Biochemist: The target is a polymer-forming cytoskeletal protein from an Alphaproteobacteria bacterium: MGAPERQKDTRRMLTVGADILLKGEIATCDRLVIEGKVDATLNDVVTVEIAESGSFKGNATIENAEISGLFEGDLVVRGRLVINATGKVRGKITYGEIEIARGGELTGEIKIISAAGTGYQTRGNREKSREEKEKVAA

The starting nanobody, numbered sequentially, is: QVKLEESGGGLVQAGGSLRLSCAASGSTFSLGVMGWFRQAPGKEREFVADIWLKSGRTYYADSVKGRFTIYRDNYKNTVYLQMNSLKPEDTAVYYCNAFDPEPWEFYWGQGTQVTVSS

This is the structural model for those sequences.
Amino acid sequence: MGAPERQKDTRRMLTVGADILLKGEIATCDRLVIEGKVDATLNDVVTVEIAESGSFKGNATIENAEISGLFEGDLVVRGRLVINATGKVRGKITYGEIEIARGGELTGEIKIISAAGTGYQTRGNREKSREEKEKVAA
Amino acid sequence: QVKLEESGGGLVQAGGSLRLSCAASGSTFSLGVMGWFRQAPGKEREFVADIWLKSGRTYYADSVKGRFTIYRDNYKNTVYLQMNSLKPEDTAVYYCNAFDPEPWEFYWGQGTQVTVSS
């Protein structure tokens, strides 16, 4: 199947151009391109692209992200997180899949989604009995 | 706090179908996304599909595209996974997963076993 004509994911697009500062909340956006500075909460955003000139600070829940600029804060990428060679990501980061190009930086608390959650006992995911007195189902 | 309860698992022959359900209860109005992961014996838990509750948009792992469909009820507190053309490699424990951005928490169900016999 060839590339479909413009699809739904281009209908709810926002671009924050260079030298722009946006503060607030963005929700249900199909594609967000950040070339400027965004200090916000992102909820239900399909694709975020942070250009090399761009920076984001705040909390973001996203399906896919490609980061060439700066990200600082709490990030959940349920699908694929790509950190390009100039990308710098810092904070509490949870991802489904990750790709980091040579030169990319990722710092902080980093978890794969399958290991996330405070009430779920999957540390090391087996017996984990070595450091706990109480056994979990073994 | 959010509680997730899965149902619908079972034993089925290859080529068959099953529908999984995941019901969310508790403080569910701010849930952002719900979905399914699975874990086969000796393997790591892997993504299957999710649905974003405000937009309704869906995502699928390549291994299940075209065979599995995720959808939600009108009240957005129950998510279904219709699994068609099942293969032995789909055998796994299927876990419902949800993320709530307020208060930034992940939730998991207890899992439901799906077994596909050849």

Structural biologist: All structures and binding effects discussed here are computed, not measured.

Biochemist: The first candidate is p.Asp50Thr, in CDR2. Binder Asp50 forms a salt bridge with target Arg78 but lies near the similarly charged target Glu63. Does the replacement tighten or loosen the modelled complex?

Structural biologist: It loosens it, so the starting design remains the baseline. Threonine rests against Glu63, the pose shifts, and binder Trp104 and Trp108 lose contacts. Here, losing the salt bridge may outweigh relieving the repulsion.

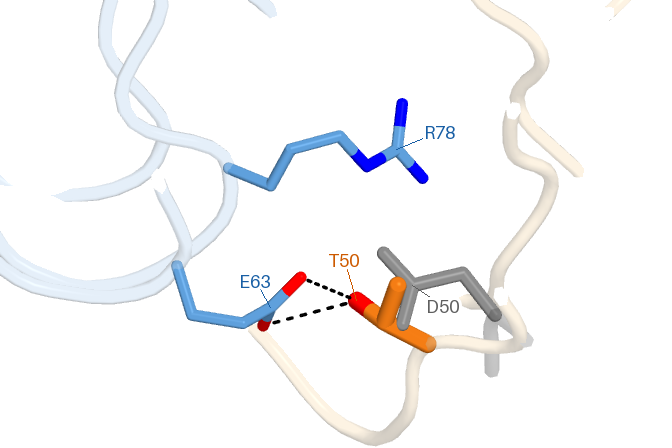
Binder p.Asp50Thr near target Glu63 and Arg78, with the old side chain gray, the new one orange and target residues blue. In every panel, a dashed line is a polar contact in that particular model; the description keeps to bonds found in a majority of the models.

Biochemist: In CDR3, Phe99 lies against target Thr61 and Val76. Is my colleague right to expect weaker binding from p.Phe99Tyr?

Structural biologist: Yes, predicted binding is much weaker. Tyrosine keeps both contacts, but the binder moves, separating its Trp52 from target Arg78 and its Trp104 from target Leu75. The added hydroxyl may be hard to accommodate.

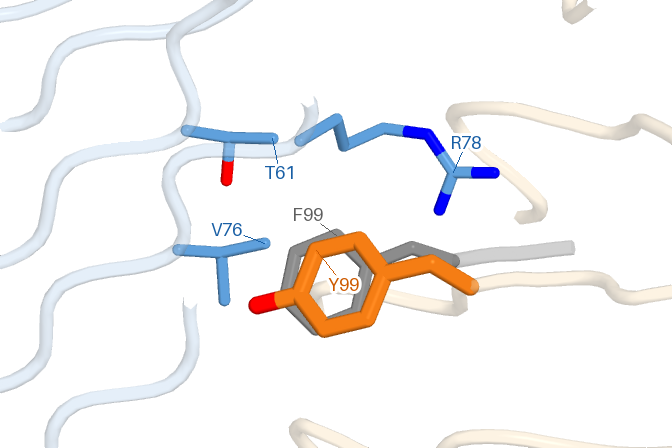
Binder p.Phe99Tyr beside target Thr61, Val76 and Arg78.

Biochemist: Take p.Ser55Gly with p.Phe99Leu. Ser55, in CDR2, hydrogen-bonds to target Asp44 through side chain and backbone, while Phe99 covers target Thr61 and Val76. Describe the change in predicted affinity.

Structural biologist: It falls sharply, and no reliable pose emerges. Glycine removes a hydroxyl and leucine an aromatic ring; either loss, or both, could be responsible.

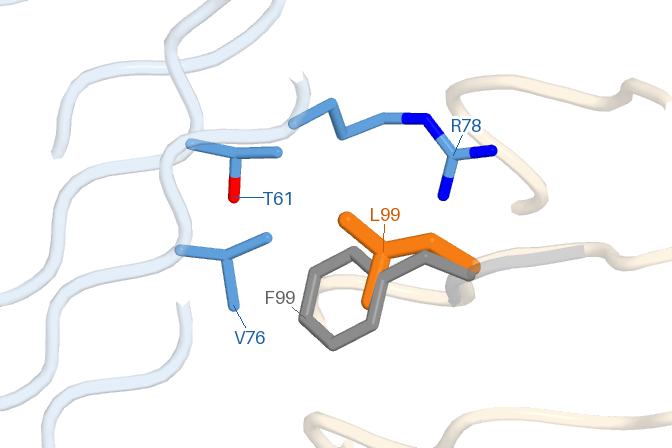
Binder p.Phe99Leu, laid onto the earlier design's pose, with target Thr61, Val76 and Arg78.

Biochemist: What about p.Asp50Met, again replacing the aspartate that pairs with target Arg78 near Glu63? Is the modelled complex tighter or looser?

Structural biologist: Far looser, with no dependable placement of the binder. A long, nonpolar side chain probably sits badly between those charged target residues.

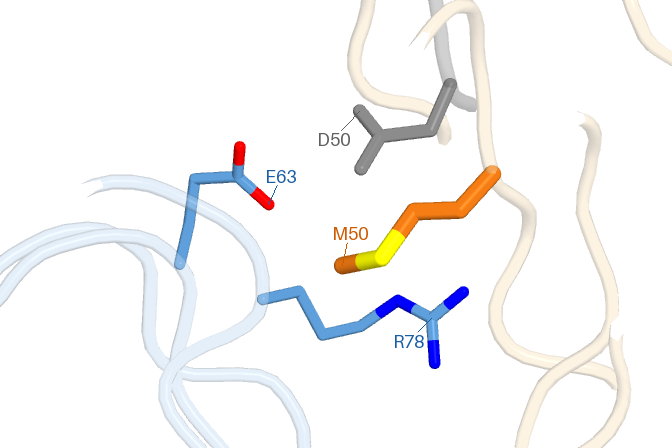
Binder p.Asp50Met with target Glu63 and Arg78.

Biochemist: Trp104, in CDR3, spreads over target Asn59, Ala60, Asp74, Leu75 and Val76. My colleague expects p.Trp104Phe to bind more poorly than the baseline. Is that so?

Structural biologist: Yes, the prediction is much poorer. The pose shifts, and phenylalanine reaches only Asp74 and Val76. On this baseline, the smaller ring seems to cover too little of the patch.

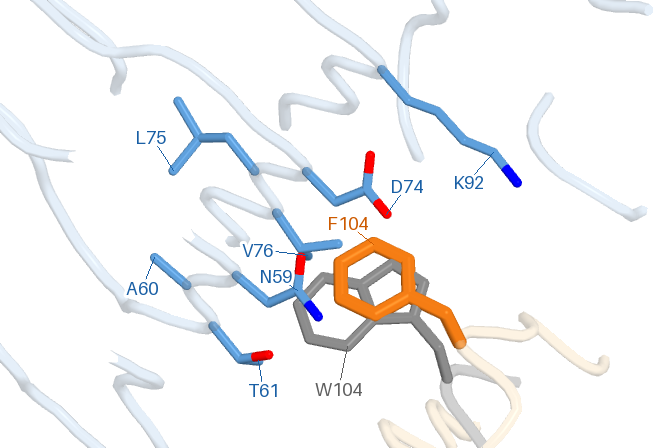
Binder p.Trp104Phe with target Asn59, Ala60, Thr61, Asp74, Leu75, Val76 and Lys92.

Biochemist: Val33, in CDR1, leans on target Arg78. How does predicted affinity respond to p.Val33Gln?

Structural biologist: It holds about steady, so the baseline stays. Glutamine also leans on Arg78, the pose adjusts, and binder Phe106 gains a backbone hydrogen bond with target Thr118. Position 33 apparently tolerates a longer, polar side chain.

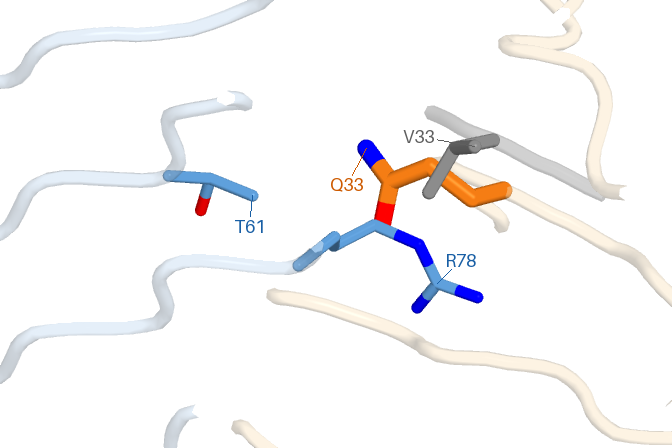
Binder p.Val33Gln near target Thr61 and Arg78.

Biochemist: Its neighbour Gly32 has no consistent target contact. Does p.Gly32Ala tighten or loosen the modelled complex?

Structural biologist: It tightens it, and this candidate becomes the baseline. Alanine just grazes target Asn43, and binder Phe106 gains the backbone bond with target Thr118. That bond also appears with p.Val33Gln without benefit, so the contacts explain little. Alanine may instead steady CDR1, being less flexible than glycine.

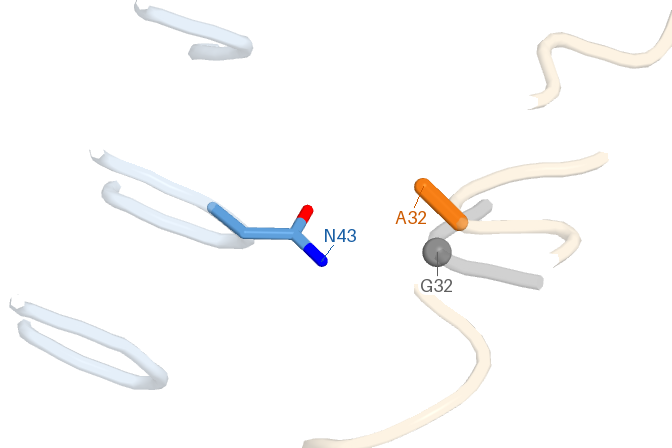
Binder p.Gly32Ala beside target Asn43.

Biochemist: Trp104 now contacts target Asn59, Asp74, Leu75, Val76 and Lys92. Does p.Trp104Leu weaken binding, as my colleague suspects?

Structural biologist: Yes, greatly, according to the prediction. Leucine merely brushes Asp74 and Val76. It is hydrophobic, but apparently cannot stand in here for tryptophan's broad, flat face.

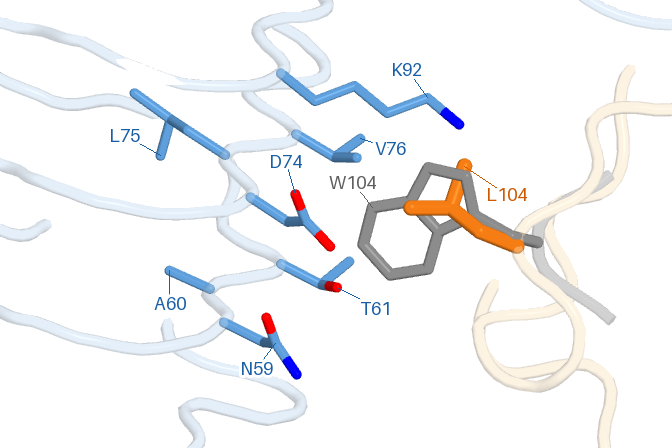
Binder p.Trp104Leu with target Asn59, Ala60, Thr61, Asp74, Leu75, Val76 and Lys92.

Biochemist: Now p.Asp50Thr returns, with Ala32 present. The aspartate still bridges to target Arg78 and sits near Glu63. What happens to predicted affinity?

Structural biologist: It rises, making Ala32 plus Thr50 the baseline. This time threonine both presses against Arg78 and hydrogen-bonds to it, although binder Tyr59 loses contact with target Val46. Removing the repulsion from Glu63 seems to pay when a polar link to Arg78 survives. The same replacement can thus go either way, depending on its background.

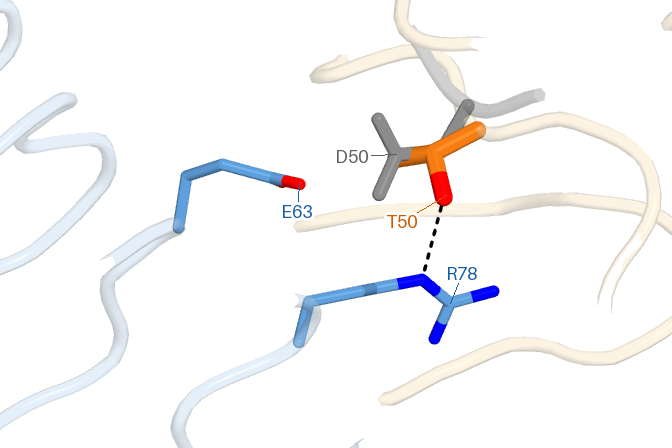
Binder p.Asp50Thr with target Glu63 and Arg78.

Biochemist: On this baseline, Trp104 still spans target Asn59, Asp74, Leu75, Val76 and Lys92. Does p.Trp104Leu tighten or loosen the modelled complex here?

Structural biologist: It loosens it greatly, and now the binder cannot be placed reliably. Thr50 apparently does not compensate for the missing ring system.

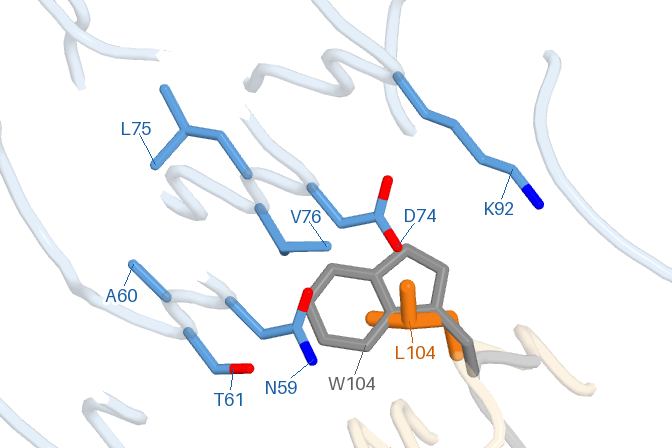
Binder p.Trp104Leu, laid onto the earlier design's pose, with target Asn59, Ala60, Thr61, Asp74, Leu75, Val76 and Lys92.

Biochemist: Arg57, in CDR2, forms a salt bridge with target Asp30 and rests on Val46, though target Arg12 is close. My colleague expects poorer binding from p.Arg57Pro. Do you agree?

Structural biologist: Yes, predicted binding is far poorer, with no trustworthy pose. Proline cannot make the salt bridge and may also distort the loop.

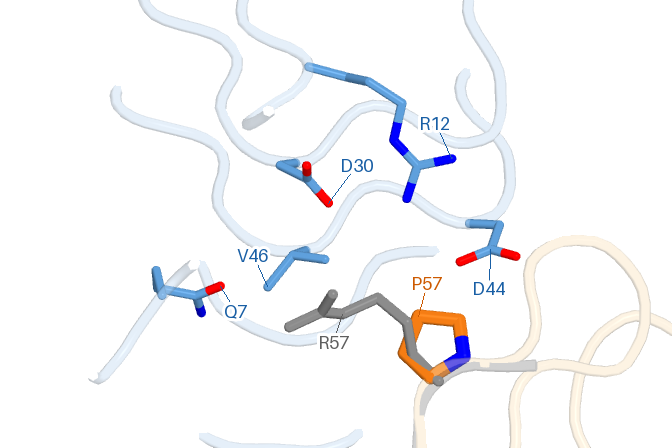
Binder p.Arg57Pro, laid onto the earlier design's pose, with target Gln7, Arg12, Asp30, Asp44 and Val46.

Biochemist: Describe the change in predicted affinity when p.Arg57Ile replaces that same partner of target Asp30 and Val46.

Structural biologist: It drops steeply, again without a settled pose. Isoleucine lacks proline's backbone restriction, so the likely common cause is losing arginine's reach and charge. Its attraction to Asp30 seems to outweigh repulsion from target Arg12.

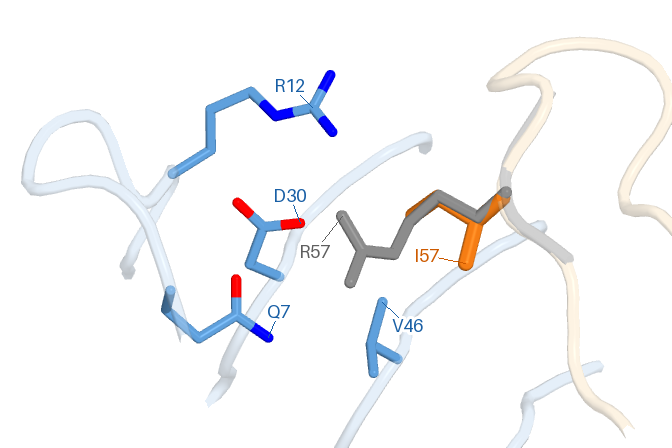
Binder p.Arg57Ile, laid onto the earlier design's pose, with target Gln7, Arg12, Asp30 and Val46.

Biochemist: Consider p.Trp52Ser with p.Trp104Arg. Trp52, in CDR2, lies on target Asp44, Thr61, Ile62 and Glu63, and hydrogen-bonds to Glu63; Trp104 covers the patch around target Leu75. Is the modelled complex tighter or looser?

Structural biologist: Much looser, and no convincing arrangement emerges. Removing both large rings probably sacrifices considerable packing, but their separate contributions cannot be told apart.

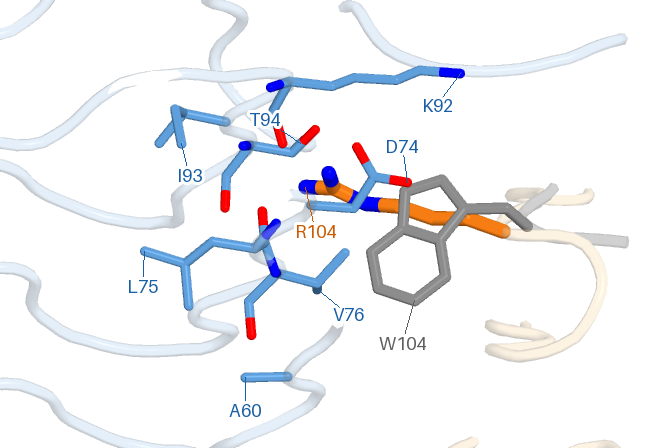
Binder p.Trp104Arg, laid onto the earlier design's pose, with target Ala60, Asp74, Leu75, Val76, Lys92, Ile93 and Thr94.

Biochemist: And p.Trp104Ile alone, replacing the ring on target Asn59, Asp74, Leu75, Val76 and Lys92? My colleague anticipates weaker binding.

Structural biologist: The prediction agrees: binding is far weaker and the pose uncertain. As with leucine, this baseline seems to need more coverage than a branched aliphatic side chain offers.

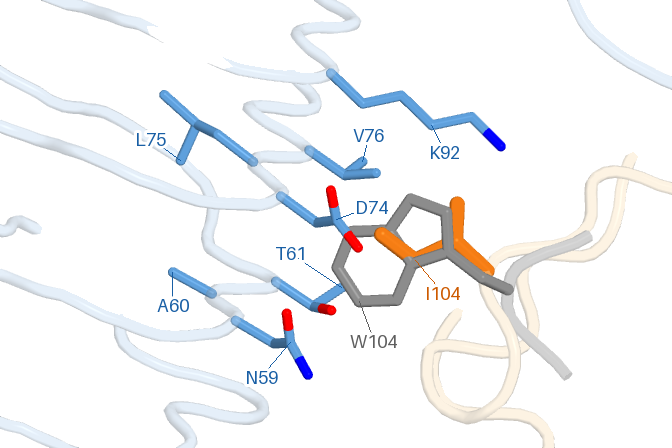
Binder p.Trp104Ile, laid onto the earlier design's pose, with target Asn59, Ala60, Thr61, Asp74, Leu75, Val76 and Lys92.

Biochemist: Another candidate combines p.Val33Trp with p.Asn97Gln. Val33 touches target Arg78, and Asn97, in CDR3, hydrogen-bonds to it. How does predicted affinity change?

Structural biologist: It rises, and both replacements join the baseline. Trp33 contacts target Arg78 and Ile113, while Gln97 hydrogen-bonds to the Ile113 backbone. The pose shifts, bringing binder Phe47 against Arg78, while binder Arg45 leaves target Ser114 and binder Lys54 leaves target Thr28. Aromatic rings suit arginine's flat, charged end, and glutamine reaches farther than asparagine. Either could help, but neither replacement is tested alone.

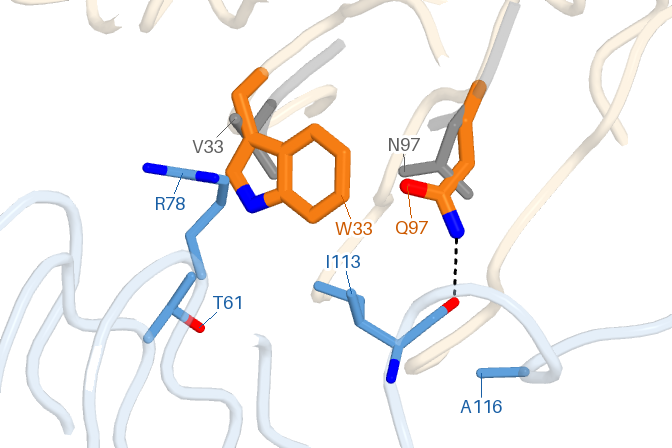
Binder p.Val33Trp and p.Asn97Gln with target Thr61, Arg78, Ile113 and Ala116.

Biochemist: Trp104 retains its contacts with target Asn59, Asp74, Leu75, Val76 and Lys92. Does p.Trp104Val tighten or loosen the modelled complex?

Structural biologist: Neither; it is about unchanged, so the baseline keeps tryptophan. Valine makes no lasting target contact, so its contacts do not explain the result. Perhaps Trp33 and Gln97 reduce the dependence on position 104, but valine is untested on the earlier baselines.

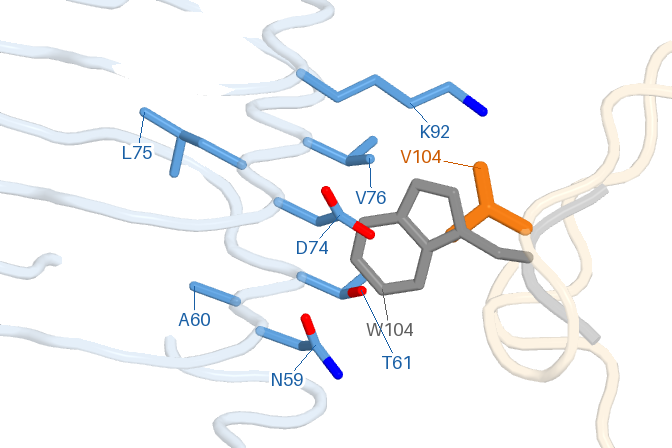
Binder p.Trp104Val with target Asn59, Ala60, Thr61, Asp74, Leu75, Val76 and Lys92.

Biochemist: Which design is best overall?

Structural biologist: The one carrying p.Gly32Ala, p.Val33Trp, p.Asp50Thr and p.Asn97Gln. Its interface is confidently modelled, and it is predicted to bind far better than the starting nanobody: QVKLEESGGGLVQAGGSLRLSCAASGSTFSLAWMGWFRQAPGKEREFVATIWLKSGRTYYADSVKGRFTIYRDNYKNTVYLQMNSLKPEDTAVYYCQAFDPEPWEFYWGQGTQVTVSS

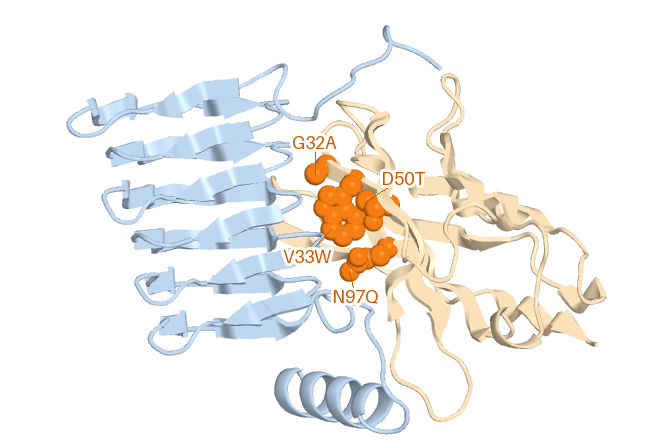
The whole final complex, with the target pale blue, the binder pale orange and side chains differing from the start as orange spheres.

Biochemist: What does this target want from a binder?

Structural biologist: The predictions favor broad aromatic coverage with well-placed polar links. Binder Trp52 covers target Thr61 through Glu63, Phe99 lies on target Thr61 and Val76, and Trp104 spans the patch around target Leu75. Binder Phe37, Phe106 and Trp108 meet the target stretch from Ile113 to Ala116. Around target Arg78, the favored arrangement is binder Trp33, Phe47 and a small, neutral Thr50, whose benefit appears with Ala32 present. Binder Arg57 supplies a long, positive partner for target Asp30, Ser55 hydrogen-bonds to target Asp44, and Gln97, favored together with Trp33, reaches the target's Ile113 backbone.

In the binder, the predictions argue against methionine at 50, tyrosine at 99, and proline or isoleucine at 57. Shrinking Trp104 is also risky: it is tolerated only as valine, on the final design, and brings no predicted gain.